The target is a methyltransferase from Edwardsiella.

Target sequence: MLLTESLKTTANFITQFVRSPRTVGAIAPSTPYLCRQMVSSADWAYSRRVAEFGAGTGVLTHHIQRHMRADARLDIFETNPHFCQALRNIADRRTAVHCASAAAITQKYDAIFSGLPLLAFPQALRQTILAQAAHALTPDGVFIQFQYSSLLEDSLSAHFLWQRTLVWRNLPPAFVYLCRARTMRG

Starting minibinder sequence: NSFLESLSDEEMLELIRHFFKSVYAALDLSDEEAEAKYQEYRKYALAFSAKGGKPEDDDPDFKKLKEVDAEIHKLYIQVYHKDGKNLEEAEKQ

Every structure and every effect described here is a computed prediction, with nothing measured in a laboratory.

The first mutant carries F19Y in the binder's first helix, where the phenylalanine rests against target I14, V18 and P172. F19Y likely favors complex formation by a wide margin and becomes the running best. The tyrosine keeps the same nonpolar partners, while binder H73 gains a hydrogen bond to target S149 and binder Y76 meets target Y148. The added hydroxyl may therefore act indirectly, by settling the third helix against the target.

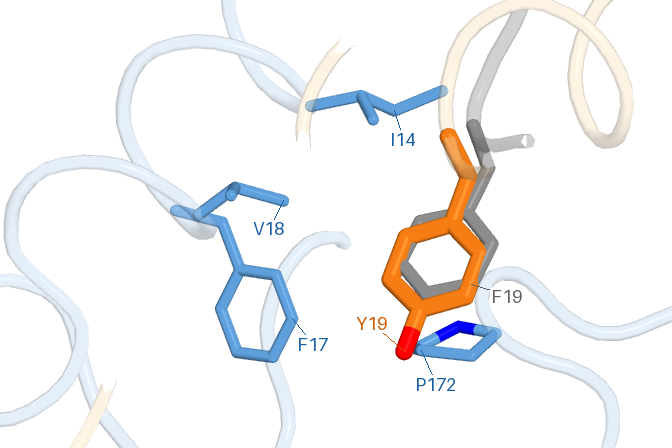
F19Y beside target I14, F17, V18 and P172, with the old side chain in gray, the new one in orange and target residues in blue. The close-ups each come from a single predicted structure, whose polar contacts are dashed; the description keeps to bonds found in a majority of the models.

F62V replaces a ring in the third helix that lies against target R164 and F175. With this swap, the design is predicted to be a far poorer binder than the running best. The valine makes no lasting target contact, and binder L7 parts from target L7. Valine is probably too short to span the gap that the ring filled.

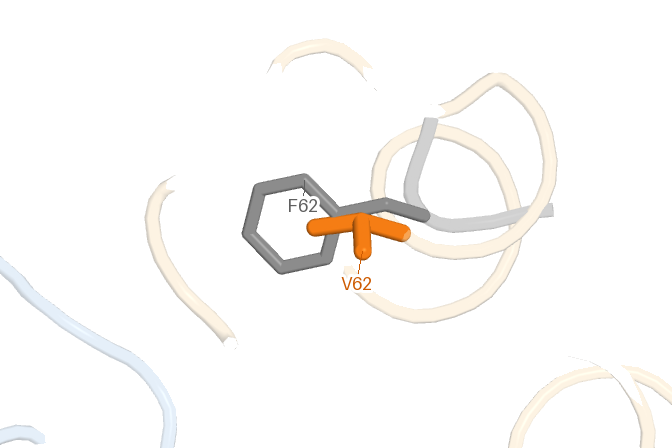
F62V, with the old binder laid onto the new pose and no target residue near enough to draw.

L15F changes a first-helix leucine nestled among target L7, T10, A11, I14 and L171. The variant is expected to bind on par with the running best and is not kept. Phenylalanine reaches the same residues, although binder L7 and E11 both lose touch with target L7. This largely nonpolar patch seems to accept extra bulk without rewarding it.

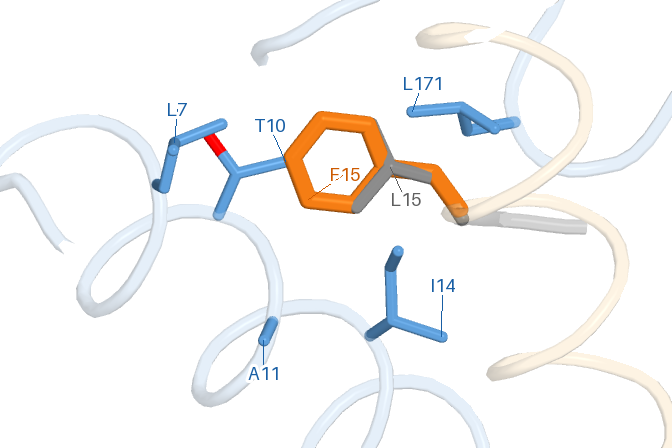
L15F among target L7, T10, A11, I14 and L171.

D9Y removes a first-helix aspartate that leans on target W168 and forms a salt bridge with target R169. Its predicted effect is to weaken binding greatly, so D9 stays. The mutant cannot be placed on the target with confidence, which leaves its contacts unknown. A bulky ring may fit poorly where a small, charged side chain sat.

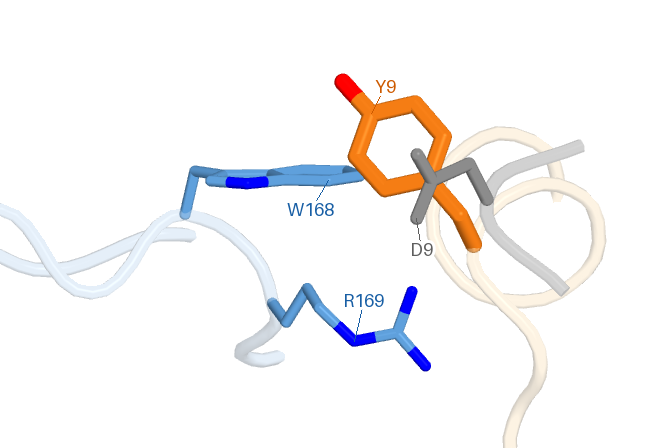
D9Y laid onto the earlier design's pose, near target W168 and R169.

H73S shortens a third-helix histidine that touches target L119, Y148 and S149 and hydrogen-bonds to the last of these. The swap likely disfavors complex formation strongly and is dropped. Serine still bonds to target S149, but the packing disappears, as does the contact between binder Y76 and target Y148. This suggests that the hydrogen bond alone cannot stand in for a ring that also fills space.

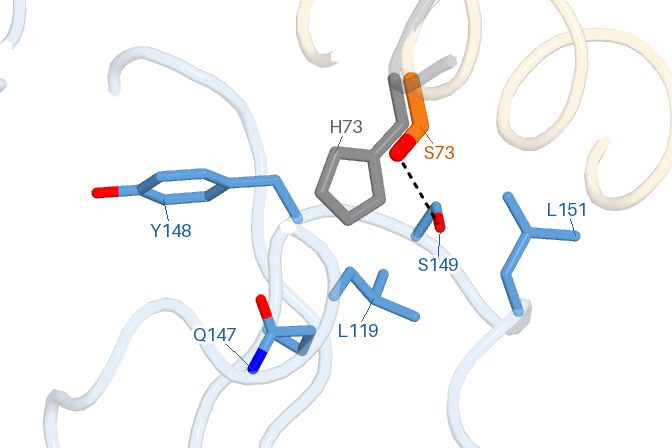
H73S with target L119, Q147, Y148, S149 and L151.

S22F alters a first-helix serine lying against target V18. The result is modelled as a much poorer binder than the running best, and the serine remains. No reliable arrangement of the complex emerges. One plausible reading is that the helix passes too close to the target here to admit a phenyl ring.

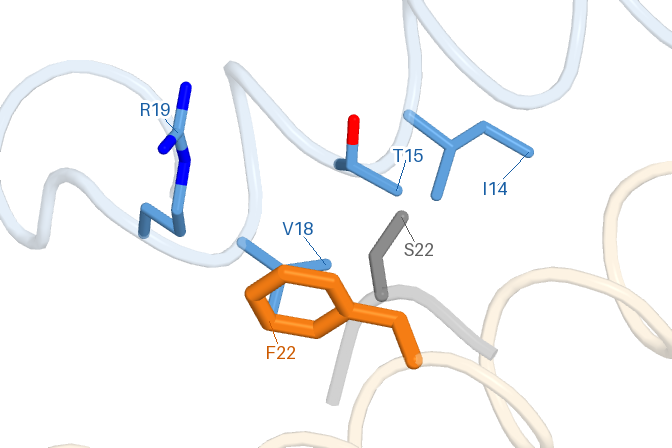
S22F near target I14, T15, V18 and R19.

F3T+D9I changes both a loop phenylalanine that contacts target L3, S6 and L7 and the aspartate beside target W168 and R169. This variant is expected to bind more weakly than the running best, and neither swap is kept. The threonine only grazes target S6 and T10, and the isoleucine finds no stable partner. Binder E5 gains a backbone hydrogen bond to target R169, but binder Y41, F48 and H73 lose target P173, L166 and L119, respectively. Lost packing and the missing salt bridge could both contribute.

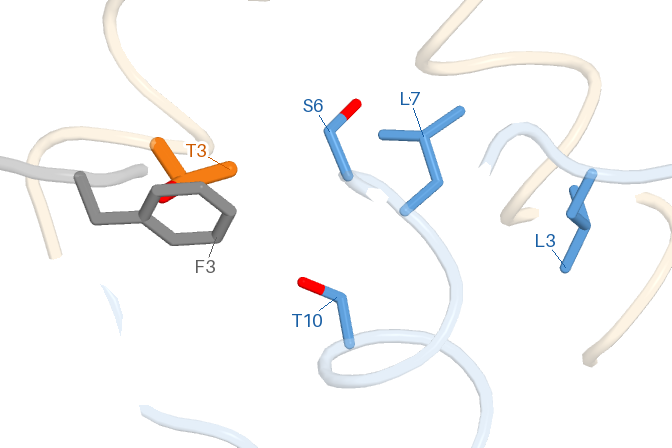
F3T beside target L3, S6, L7 and T10.

L15M returns to the leucine surrounded by target L7, T10, A11, I14 and L171. The swap leaves predicted binding as it is, and leucine is retained. Methionine keeps all these neighbors, presumably because a flexible nonpolar chain of similar size fills the same space.

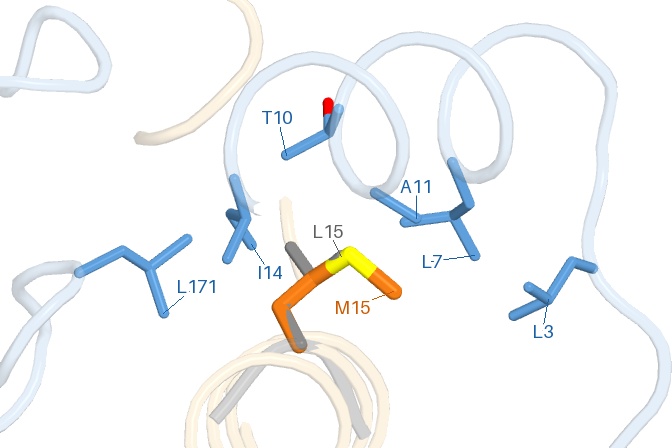
L15M among target L3, L7, T10, A11, I14 and L171.

G84Q adds a side chain late in the third helix, where glycine just brushes target R22. It likely leaves complex formation unaffected and is not adopted. Glutamine makes equally scant contact, and binder Y80 loses its backbone hydrogen bond to target R22. The position appears too peripheral to matter much.

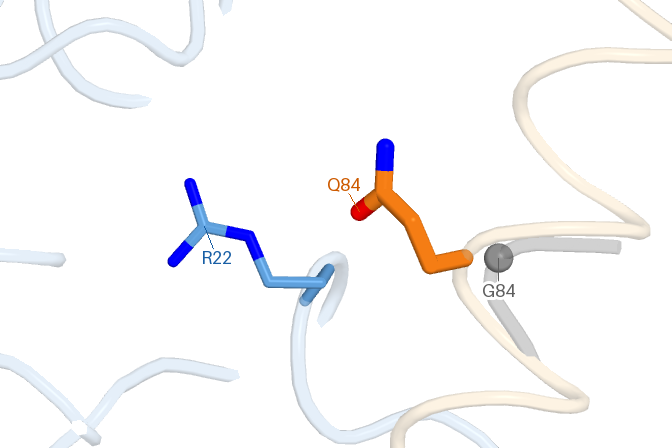
G84Q next to target R22.

S49I replaces a second-helix serine that has no persistent contact with the target. The mutant is predicted to be a better binder than the running best and takes its place, now carrying F19Y+S49I. The isoleucine and neighboring binder F48 both settle against target W168. Binder M12 and K66 pick up target N170 and F175, while binder Y41 and F62 release target P173 and F175, respectively. The gain probably comes from covering the broad tryptophan ring with nonpolar side chains.

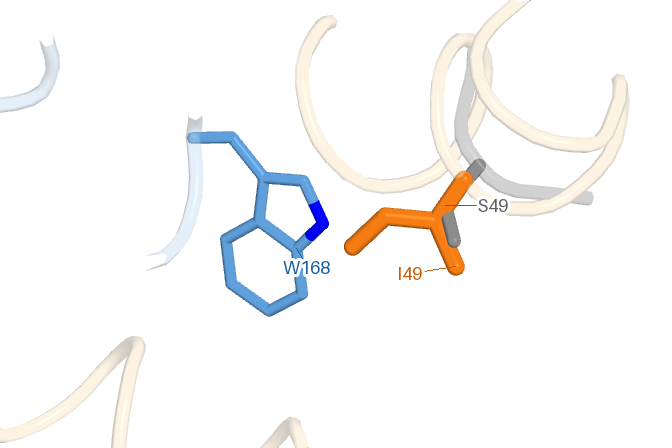
S49I next to target W168.

L87K changes a leucine near the end of the third helix, which has no regular target partner in the running best. Binding is expected to match that of the running best, which stands. The lysine hydrogen-bonds to target T23, but a bond at the rim of an interface may be worth little more than the bonds to water it replaces.

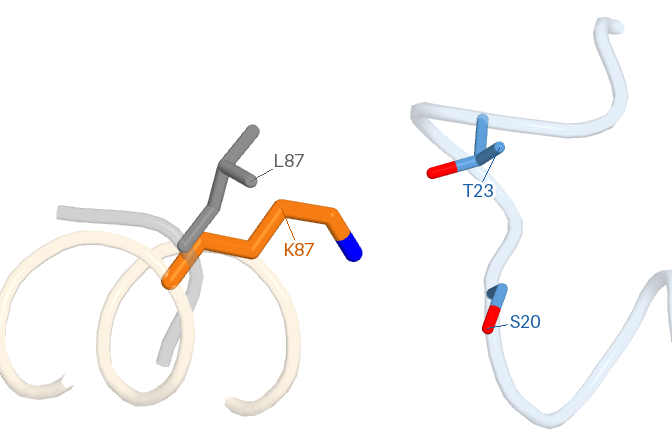
L87K near target S20 and T23.

Y76F+D83Q makes two swaps in the third helix. The tyrosine touches target F17, P21 and Y148, while the aspartate lies along target S20, P21 and R22 and hydrogen-bonds to the R22 backbone. Together the swaps leave computed binding about where it was, and neither goes forward. These contacts all survive, and the glutamine adds a hydrogen bond to target T23. Neither the hydroxyl nor the negative charge seems essential.

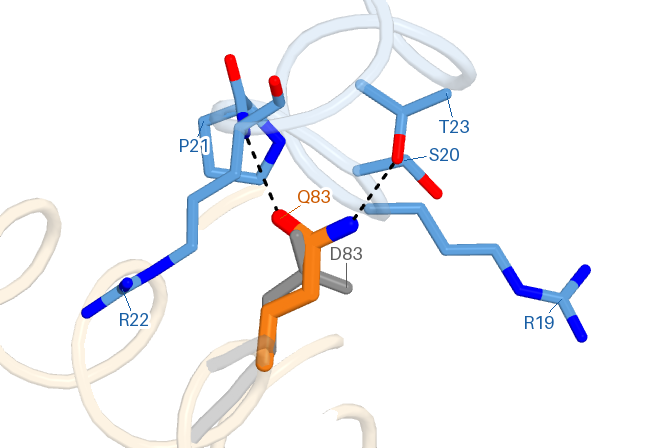
D83Q with target R19, S20, P21, R22 and T23.

D9V again replaces the aspartate that sits on target W168 and pairs with target R169. It likely disfavors complex formation and is set aside. Valine still touches the tryptophan but forms no salt bridge, and binder L13, I16 and F48 all lose contact with that ring. Binder L4 gains a backbone hydrogen bond to target R169, apparently too little to compensate. A purely nonpolar residue here may unsettle the packing around target W168.

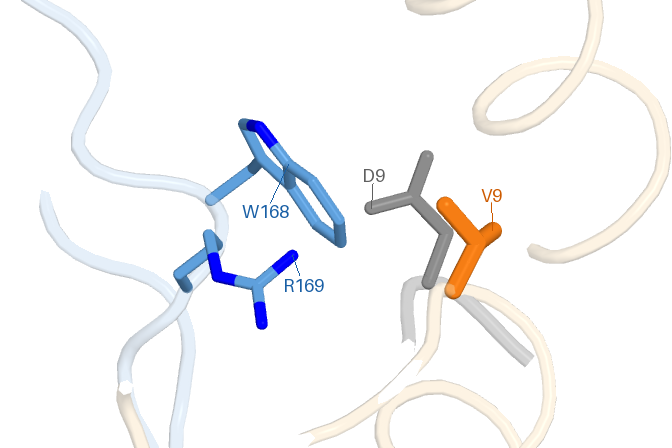
D9V beside target W168 and R169.

A70L enlarges a third-helix alanine that abuts target L151. This makes a far poorer predicted binder than the running best, so the alanine stays. Leucine touches the same residue, and binder M12 loses target N170. The contacts do not explain so large a drop, though crowding is a possibility.

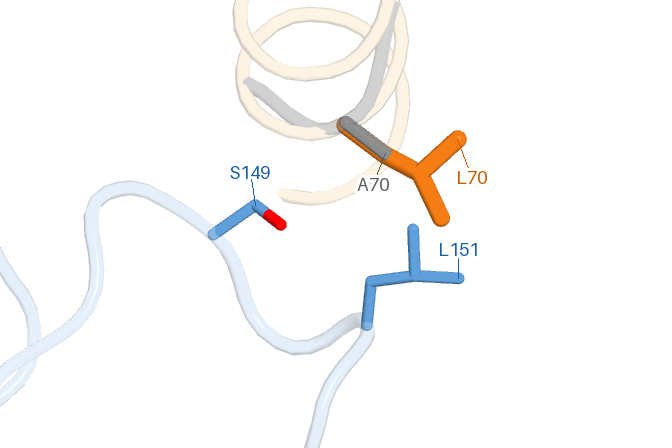
A70L near target S149 and L151.

E5R+L15V combines a charge reversal with a shorter side chain. The loop glutamate lies against target P32 and Y33, with a backbone hydrogen bond to Y33 and a salt bridge to target R36, and the leucine contacts target L7, T10, A11, I14 and L171. The variant is expected to show weaker binding than the running best and is discarded. The arginine holds no steady contact, the valine reaches only target T10 and I14, and binder F3 leaves target S6 and L7. Repulsion from target R36, an underfilled nonpolar patch, or both could be responsible.

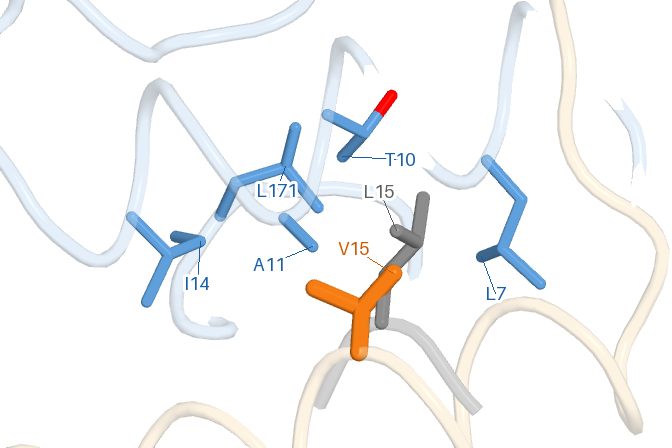
L15V among target L7, T10, A11, I14 and L171.

I16Q+D69L replaces a first-helix isoleucine touching target W168 and P173 and a third-helix aspartate touching target S149 and F175. The predicted effect is to strengthen binding, and both swaps join the running best. The glutamine stays against target P173 and hydrogen-bonds to the backbone of target W168 and N170, while the leucine meets target L166, P173 and F175. Binder L4, Y41 and L65 also gain packing. Each swap plausibly suits its surroundings, an amide for backbone polar groups and a hydrocarbon for a nonpolar surface, but their contributions cannot be separated.

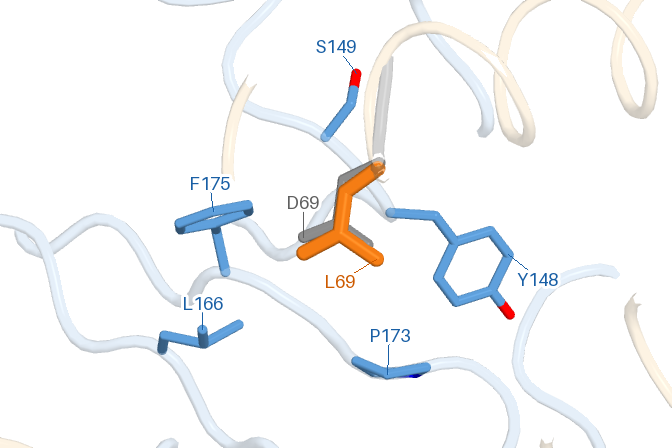
D69L with target Y148, S149, L166, P173 and F175.

Y76L removes the third-helix ring that contacts target F17, P21 and Y148. It likely makes no difference to complex formation, and tyrosine is retained. Leucine gives up target P21 but keeps the other partners, suggesting that nonpolar bulk matters more here than aromatic character.

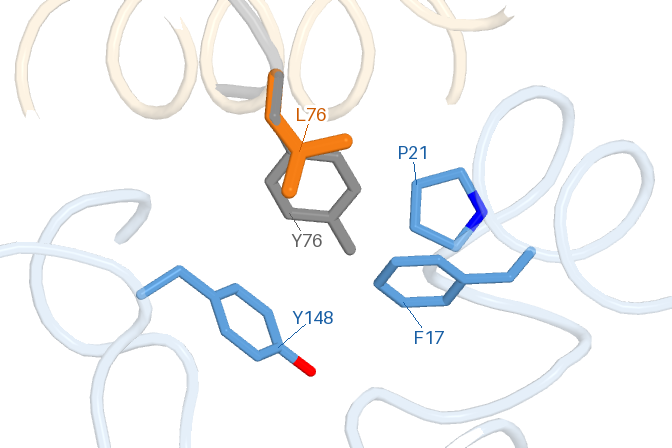
Y76L beside target F17, P21 and Y148.

D9T+H18F changes the aspartate at target W168 and R169, along with a first-helix histidine that touches target A11 and I14 and hydrogen-bonds to target T15 and the A11 backbone. As a binder, the mutant is predicted to be on par with the running best and is not adopted. Threonine keeps target W168 without the salt bridge, and phenylalanine retains only packing against target A11. The contacts do not explain why these losses cost so little. The small, polar threonine may be an adequate substitute, or one swap may offset the other.

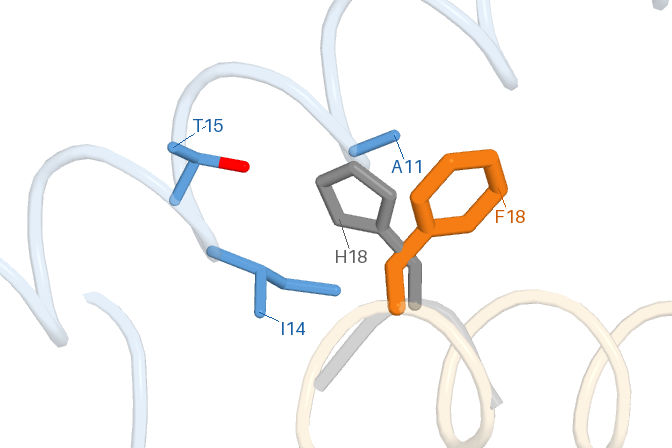
H18F near target A11, I14 and T15.

The best design overall carries I16Q+F19Y+S49I+D69L. It is predicted to bind far better than the start, with a confidently modelled interface.

Final sequence: NSFLESLSDEEMLELQRHYFKSVYAALDLSDEEAEAKYQEYRKYALAFIAKGGKPEDDDPDFKKLKEVLAEIHKLYIQVYHKDGKNLEEAEKQ

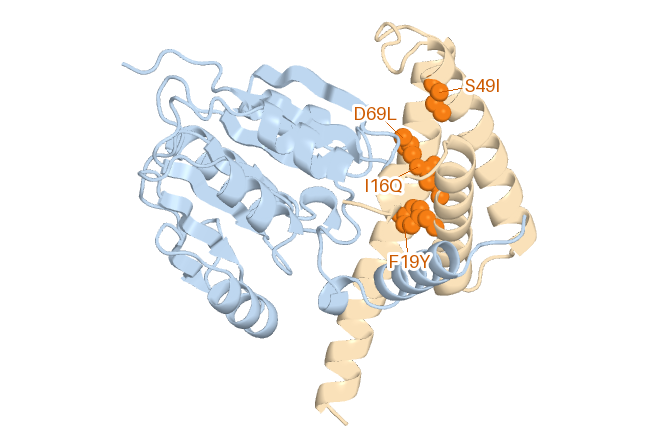
The whole final complex, with the target in pale blue, the binder in pale orange and the side chains that differ from the start as orange spheres.

For this target, the predictions favor a binder that covers nonpolar patches with side chains of matching size. Binder Y19 lies on target I14, V18 and P172, binder I49 on target W168, and leucine, methionine or phenylalanine at binder position 15 on the patch around target I14 and L171. Binder Q16 and L69 are favored as a pair, one bonding to the target backbone and the other covering target L166, P173 and F175. Binder H73 supplies both packing and a hydrogen bond, whereas positions 76, 83, 84 and 87 tolerate the swaps tried.

The predictions argue against shrinking binder F62 or H73 and against adding bulk at binder S22 or A70. At binder position 9 they favor a small polar residue over a nonpolar or aromatic one, although the salt bridge is not indispensable. Binder F3 and E5 are also best kept, with less certainty, since each was changed only alongside another swap.